# Substitutions in a minibinder against a bacterial sulfur carrier

A glycine at the very end of the chain is the most distinctive residue of this site on the molybdopterin synthase sulfur carrier subunit of Haemophilus influenzae. Besides that tail, the site includes strands and loops with a mix of aromatic, polar and charged side chains.

Target sequence: MLNVLFFAQTRELIGVDAIQLEDDFATAEAVREHLAQKGDKWALALEKGKLLVAINQTLMPLESAVKNGDEIAFFPPVTGG

The starting minibinder, 74 residues long: DMSAAERLRQQFFRRYLRALAEFGIDEFDQEVFNLLYEEMQRRGISSDEDVDRFLREMFRKHGSPAGIRRALQQ

This is the structural model for those sequences.
Amino acid sequence: MLNVLFFAQTRELIGVDAIQLEDDFATAEAVREHLAQKGDKWALALEKGKLLVAINQTLMPLESAVKNGDEIAFFPPVTGG
Amino acid sequence: DMSAAERLRQQFFRRYLRALAEFGIDEFDQEVFNLLYEEMQRRGISSDEDVDRFLREMFRKHGSPAGIRRALQQ
């Protein structure tokens, strides 16, 4: 189970601040891609190239591995977002 | 199983993100996060309410993540 958090404009566009995913994902990018398919607001909020991720409270590349029990937070890039 | 230290860091991270939203800050500065977490621990702050109060005071007093970095690295 992954705990996925949304922050700032990402949270506002999606309308929730957290969800839990029970599926297996290899990377934070796989999680982003999966969630982006849920609808237009998700695709907009999680647009690749305009998103940062923190895995277990540390900023990491989207390609970083994730595992069961991880906390994943998505948010817009620094300044100018 | 999560340790008590891991739970505290997770609690702080979630409260920090909410504080950023409250103050209209749209960036995550890892160094500022770490500095504030260490300061919170030095002050013995652990409850959700006290963490929220601490974060609000720090952002109000120093105005920005850059201001906080300057203050806490001095």
């Amino acid at each position: 189970m992954l705990n996925v958090l949304f922050f700032a404009q990402t949270r506002e566009l999606i309308g929730v601040d957290a969800i839990q995913l029970e599926d297996d994902f290899a990377t934070a990018e796989a999680v982003r891609e999966h969630l982006a398919q849920k609808g237009d607001k998700w695709a907009l909020a999680l647009e690749k190239g305009k998103l940062l991720v923190a895995i277990n409270q540390t900023l990491m590349p989207l390609e970083s591995a994730v595992k069961n029990g991880d906390e994943i937070a998505f948010f817009p890039p620094v300044t100018g977002g | 199983d999560m340790s008590a230290a891991e739970r505290l860091r997770q609690q702080f991270f979630r409260r920090y993100l909410r504080a950023l939203a409250e103050f209209g800050i749209d960036e995550f500065d890892q160094e500022v996060f770490n500095l504030l977490y260490e300061e919170m621990q030095r002050r013995g702050i652990s409850s959700d309410e006290d963490v929220d109060r601490f974060l609000r005071e720090m952002f109000r007093k120093h105005g920005s993540p850059a201001g906080i970095r300057r203050a806490l690295q001095q």

Every structure here is a prediction, and every verdict on binding comes from scoring a modelled interface, not from measurement. Each mutant is made from, and compared with, the best design so far, called the current lead. The first lead is the starting design, which cannot be placed reliably on the target.

1. F13K in binder helix 1, with I25S and E27S in the following loop, is inferior by the score. Two hydrophobic side chains and an acid are lost, but neither design docks convincingly, so contacts cannot explain why.

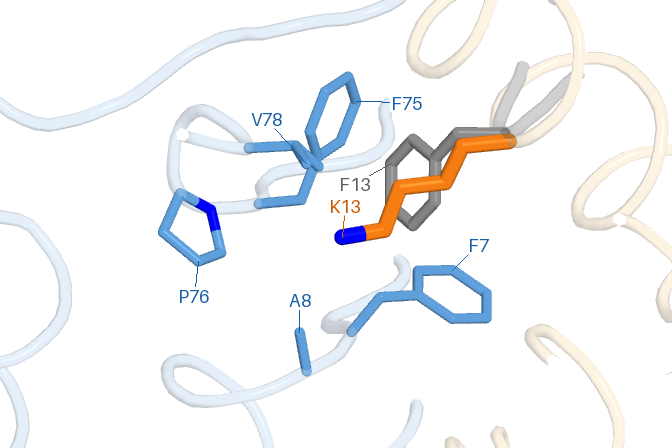
F13K near target Phe7 and Phe75, with the old side chain gray, the new one orange and target residues blue. Only one of the repeated predictions is pictured each time, with dashes for its possible hydrogen bonds; some don't hold up in repeat predictions, and the text doesn't count them.

2. The predicted effect of D1P, A21M and F28I is negative. These put proline at the binder's start, lengthen a helix 1 side chain and remove an aromatic ring from the loop. Placement remains uncertain.

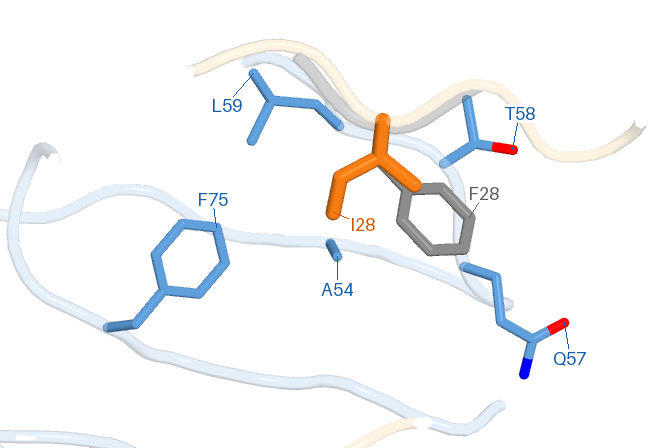
F28I beside target Leu59 and Phe75.

3. Q10R, A21L and P65L are together disfavored by the calculation. Helix 1 gains a positive charge and a leucine, and helix 4 loses a proline. Without a dependable complex, the three effects cannot be separated.

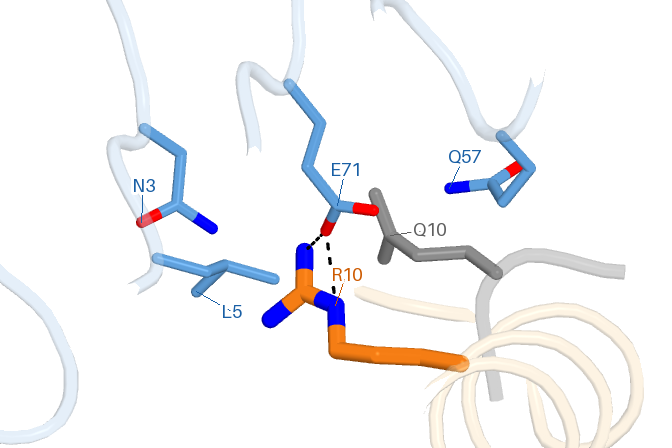
Q10R with target Asn3, Leu5, Gln57 and Glu71.

4. Combining R9H, R18Y and D26E is computed to be unfavorable. Two helix 1 arginines become rings and a loop acid grows by one carbon, with no trustworthy contacts to interpret.

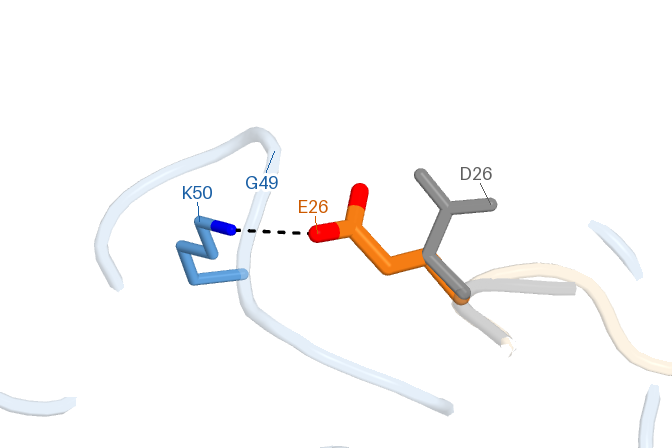
D26E near target Gly49 and Lys50.

5. The mutant carrying Q10K, L20F and Q30I is inferior by the score. Adding a charge and a ring to helix 1 and a hydrophobic residue to helix 2 leaves the binding mode unresolved.

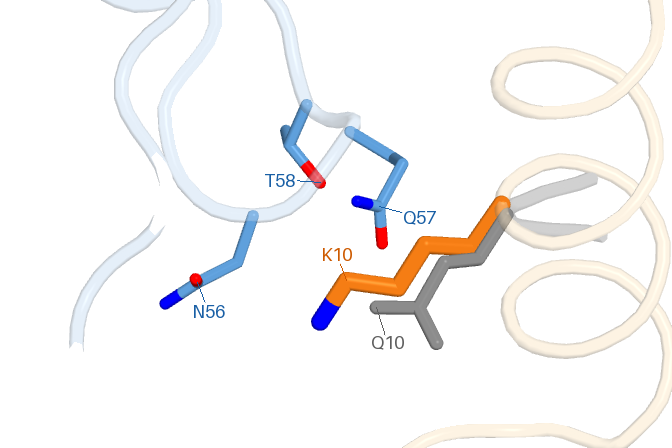
Q10K near target Asn56, Gln57 and Thr58.

6. For R9S, Q10N and F13L, the predicted effect is negative. All three shrink side chains along one face of helix 1, and again no clear arrangement with the target emerges.

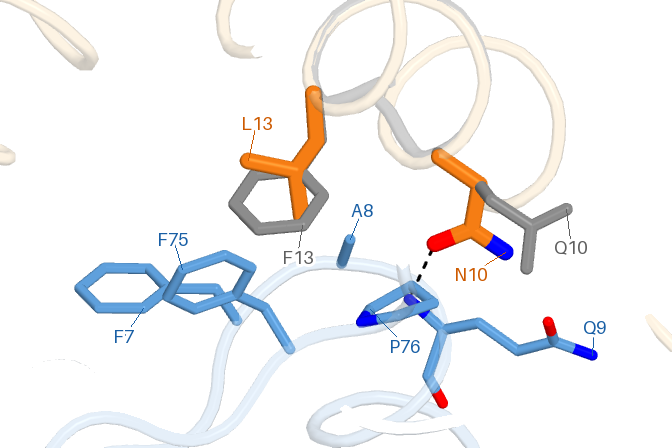
F13L and Q10N near target Phe7, Ala8 and Phe75.

7. D26G leaves the score about level. Glycine removes a charge and should loosen the binder's loop, but docking stays uncertain. The starting design remains the current lead.

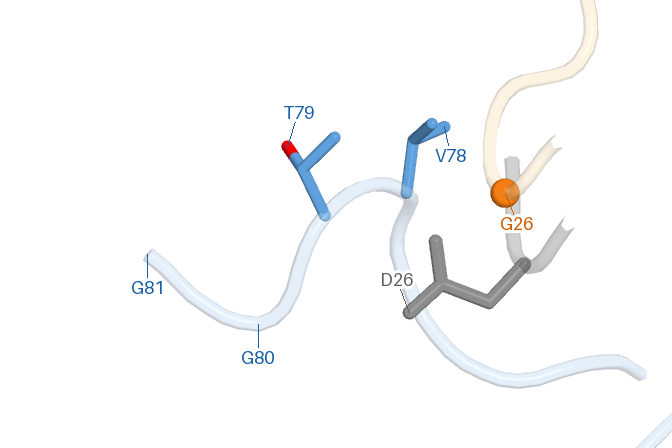
D26G beside target Val78 through Gly81.

8. Q10R alone is far superior by the score and becomes the current lead. The complex is now well defined, with binder Arg10 hydrogen bonding to the backbone of target Gly69 and resting against Glu71. Arginine's reach and positive charge plausibly suit this acidic edge of the site. Mutant 3 contains the same substitution, so A21L, P65L or both apparently cancel its benefit.

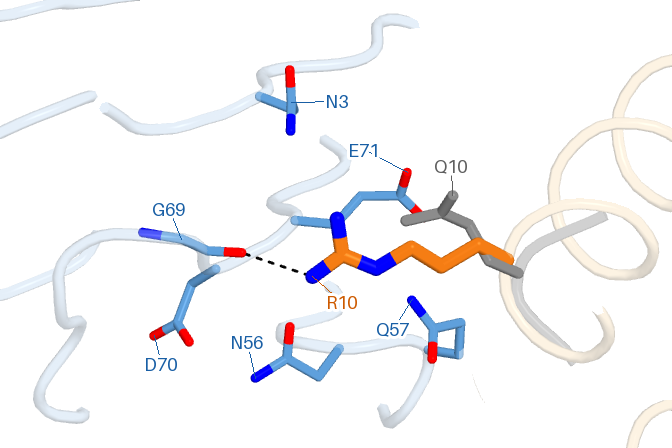
Q10R with target Gly69, Asp70 and Glu71.

9. R18F, A21E and D50N are computed to be unfavorable as a set. Binder Glu21 forms a salt bridge with target Arg11, where alanine only grazed Phe7. Position 18 still just brushes target Asp17, and position 50, in helix 3, has no lasting contact. Elsewhere the binder gains packing against target Phe75 and Thr79 but loses it at Val78, and binder Arg10 slips off target Glu71. Those losses may outweigh the gains.

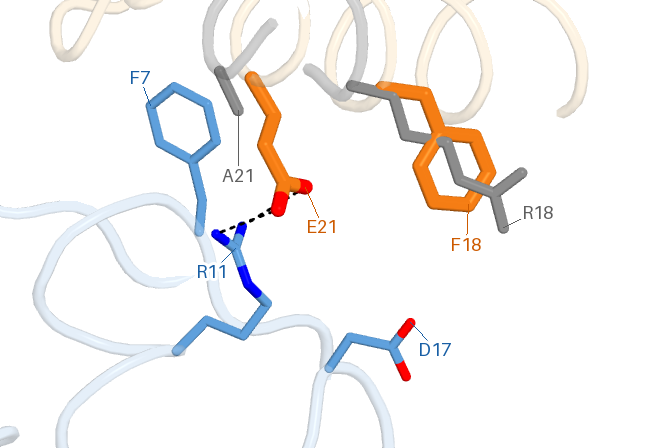
A21E and R18F with target Phe7, Arg11 and Asp17.

10. R9Q, F28W and F33L are strongly disfavored by the calculation. In the current lead, binder Arg9 hydrogen bonds to the backbone of target Gln57, binder Phe33 leans on that same residue, and binder Phe28 lies against target Leu59 and Phe75. The mutant loses its defined placement. Shorter side chains may fail to reach Gln57, or tryptophan may be too bulky for the hydrophobic patch.

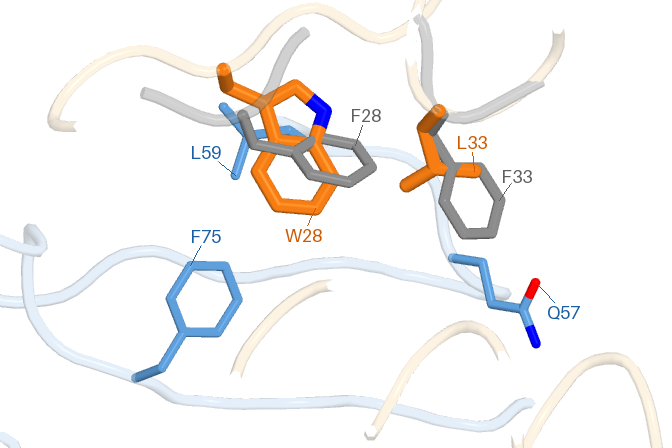
F28W and F33L with target Gln57, Leu59 and Phe75.

11. The predicted effect of Q11E, R18E and D26A is strongly negative. The complex becomes uncertain, although the original residues touch the target lightly at most, so direct contacts offer little explanation. Two new acids on helix 1 might be repelled by target Asp17 and Glu71.

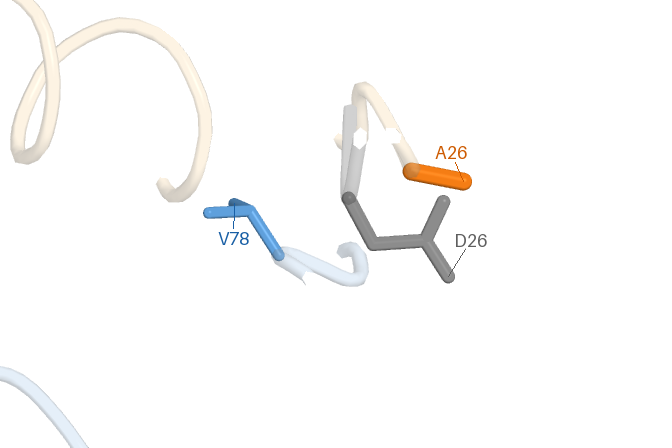
D26A near target Val78.

12. M40L is neutral by the score and is not kept. Neither side chain at this helix 2 position holds a contact with the target. Binder Asp26 gains packing and a hydrogen bond with target Thr79, to no evident advantage.

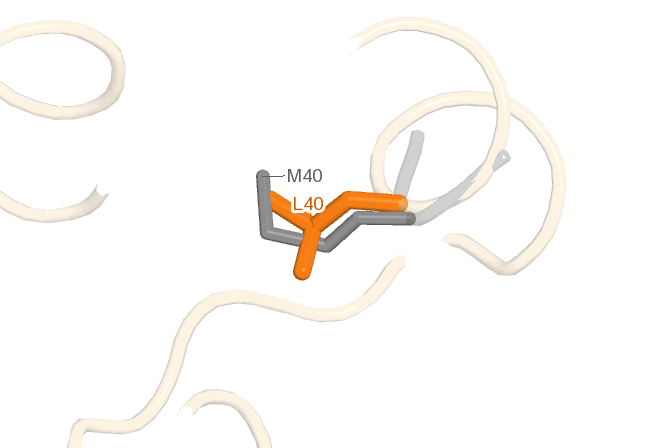
M40L, with no target residue close enough to draw.

13. With F13H, L17F and Q30H, the mutant is far inferior by the score. In the current lead, binder Phe13 covers target Leu5, Gln57 and Ala73, and binder Leu17 meets target Phe7. Binder Gln30 lies against target Thr58 and hydrogen bonds to the backbone on either side of it. The mutant no longer docks reliably. A polar ring on a hydrophobic surface, crowding at position 17 and broken hydrogen bonds are all possible causes.

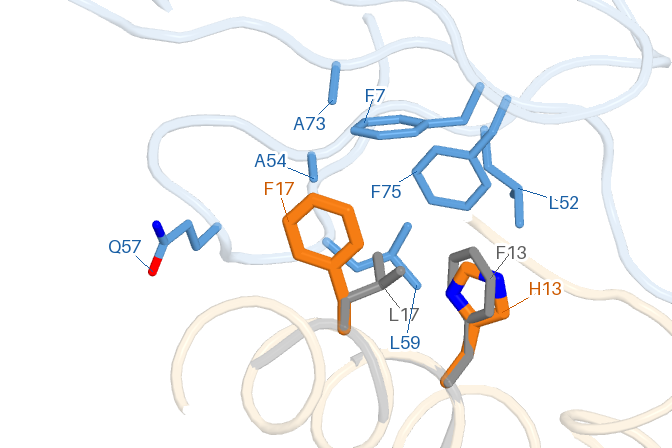
F13H and L17F with target Phe7, Ala54, Ala73 and Phe75.

14. L17M, R18F and A21E are strongly favored by the calculation, and all three enter the current lead. Binder Met17 reaches both target Phe7 and Phe75, where leucine met only Phe7. Binder Phe18 also settles against Phe7, replacing arginine's glancing contact with target Asp17. Binder Glu21 pairs with target Arg11 and both touches Ala8 and hydrogen bonds to its backbone, despite the like charge of target Glu12 nearby.

Around them, binder Phe13 gains contact with target Phe7 as binder Leu20 loses it, and new hydrogen bonds reach target Gln57 and Thr79. Mutant 9 shares R18F and A21E, so the difference lies in adding L17M, omitting D50N or both. Flexible methionine may let the helix fit more closely around the target's two rings.

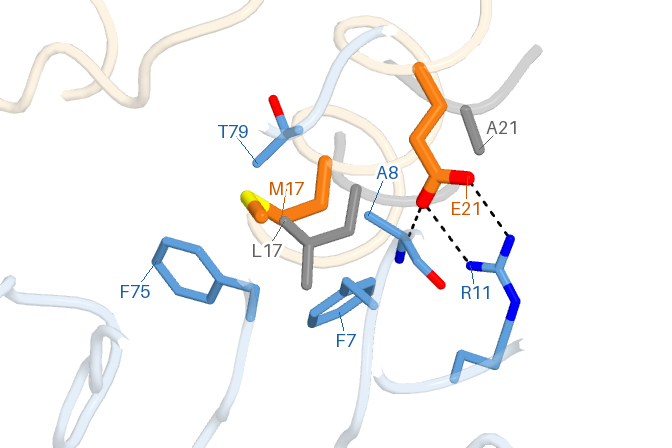
A21E and L17M with target Phe7, Ala8, Arg11 and Phe75.

15. D26M has essentially no predicted effect, and the current lead stands. Methionine adds packing against target Val78 and keeps the main-chain hydrogen bond to Thr79, while binder Ile25 loses its bond to target Gly80. This loop seems to hold the tail mainly through backbone atoms, which would make the side chain less important.

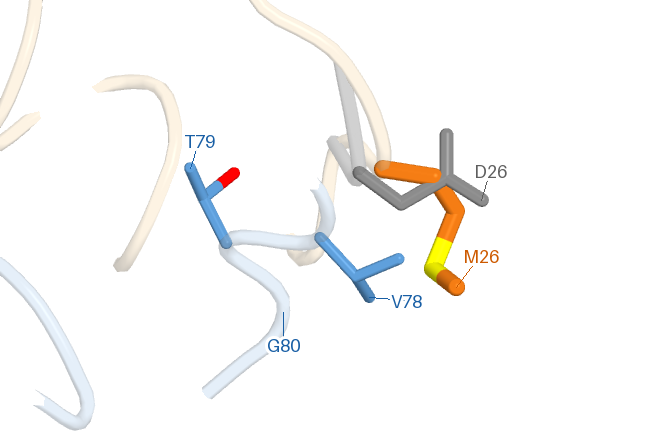
D26M beside target Val78, Thr79 and Gly80.

16. D1S, M40L and Q73L are computed to be favorable, and all are carried forward. They sit at the binder's start, in helix 2 and in helix 4, without persistent target contact before or after. Binder Asp26 gains packing against target Val78, but the contacts do not readily explain the improvement. M40L alone is neutral in mutant 12, and no single substitution can be credited here.

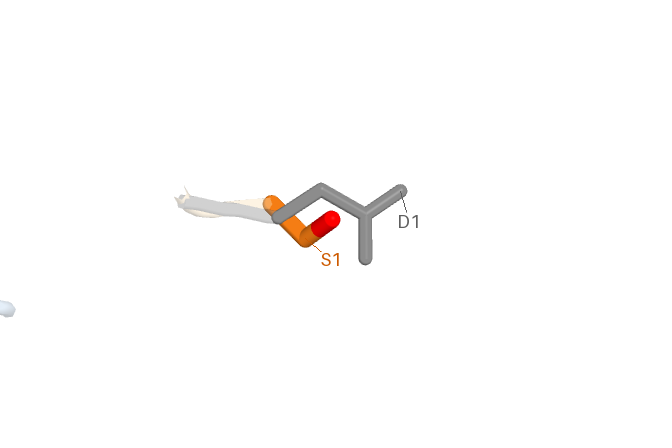
D1S, with no target residue near enough to show.

17. The calculation strongly disfavors R14I, E21M and E27M. Binder Arg14 lies on target Leu5 and forms a salt bridge with Glu71, whereas isoleucine contacts Phe7 instead. Binder Met21 touches target Ala8 and Thr79 but loses glutamate's salt bridge and hydrogen bond. Position 27 stays peripheral, and binder Arg10 loses its bond to target Gly69. Hydrophobic contact appears a poor replacement for the two charge pairs, although their separate contributions are unknown.

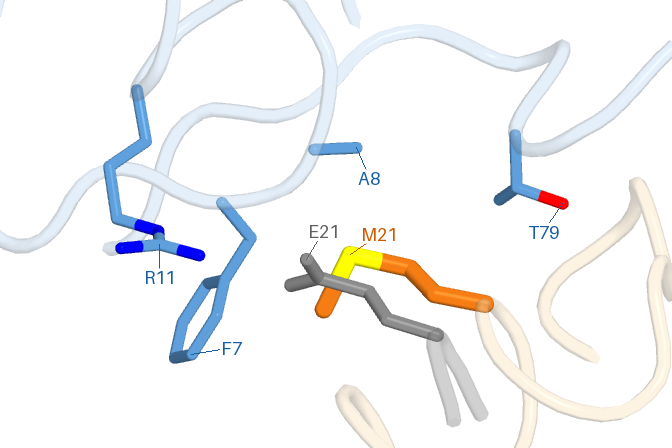
E21M with target Phe7, Ala8, Arg11 and Thr79.

18. F18L, D26G and D48P are about equal to the current lead by the score and are not adopted. Binder Leu18 only skims target Phe7 and Arg11, while binder Arg14 gains contact with Phe7. Binder Gly26 gives up packing against target Val78 but retains the backbone hydrogen bonds to Thr79, and position 48, in helix 3, stays out of contact. Binder Glu21 is also no longer close to target Glu12, so small gains and losses may cancel.

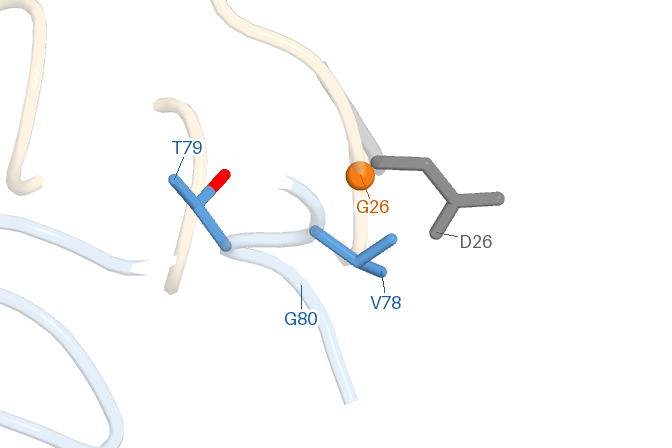
D26G beside target Val78, Thr79 and Gly80.

The best design overall is mutant 16, which carries D1S, Q10R, L17M, R18F, A21E, M40L and Q73L. It is far superior to the start by the score, and its interface is predicted with confidence.

Final sequence: SMSAAERLRRQFFRRYMFALEEFGIDEFDQEVFNLLYEELQRRGISSDEDVDRFLREMFRKHGSPAGIRRALLQ

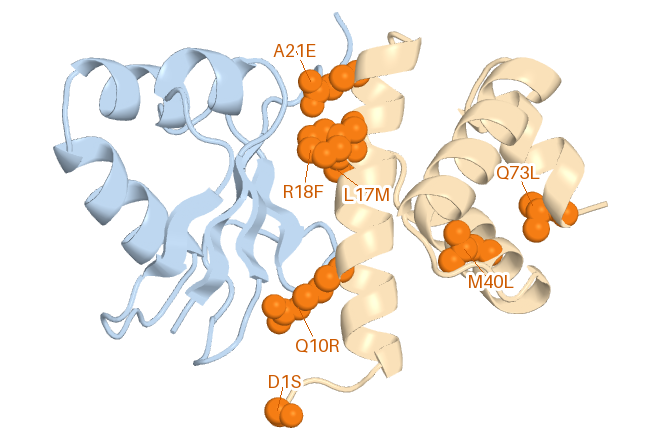
The final complex, with the target pale blue, the binder pale orange and side chains that differ from the start as orange spheres.

Against this target, the predictions favor a helix with a hydrophobic center flanked by complementary charges. Binder Phe13 and Met17 cover the surface around target Leu5, Phe7, Ala73 and Phe75, and binder Phe28 extends that cover to target Leu59. Position 18 appears to accept phenylalanine or leucine. On one flank, binder Arg10 and Arg14 meet the region of target Gly69 and Glu71, with Q10R the only substitution shown to help on its own. On the other, binder Glu21 pairs with target Arg11.

The favored models also keep binder Arg9, Gln30 and Phe33 around target Gln57, and bond the backbone of binder positions 25 and 26 to the target's tail. Aspartate, methionine and glycine all appear acceptable at position 26. The changes to avoid, each tested only in combination, are replacing the salt-bridging residues with hydrophobic ones, adding acids at positions 11 and 18, making position 13 polar, and disturbing the side chains that meet target Gln57, Leu59 and Phe75.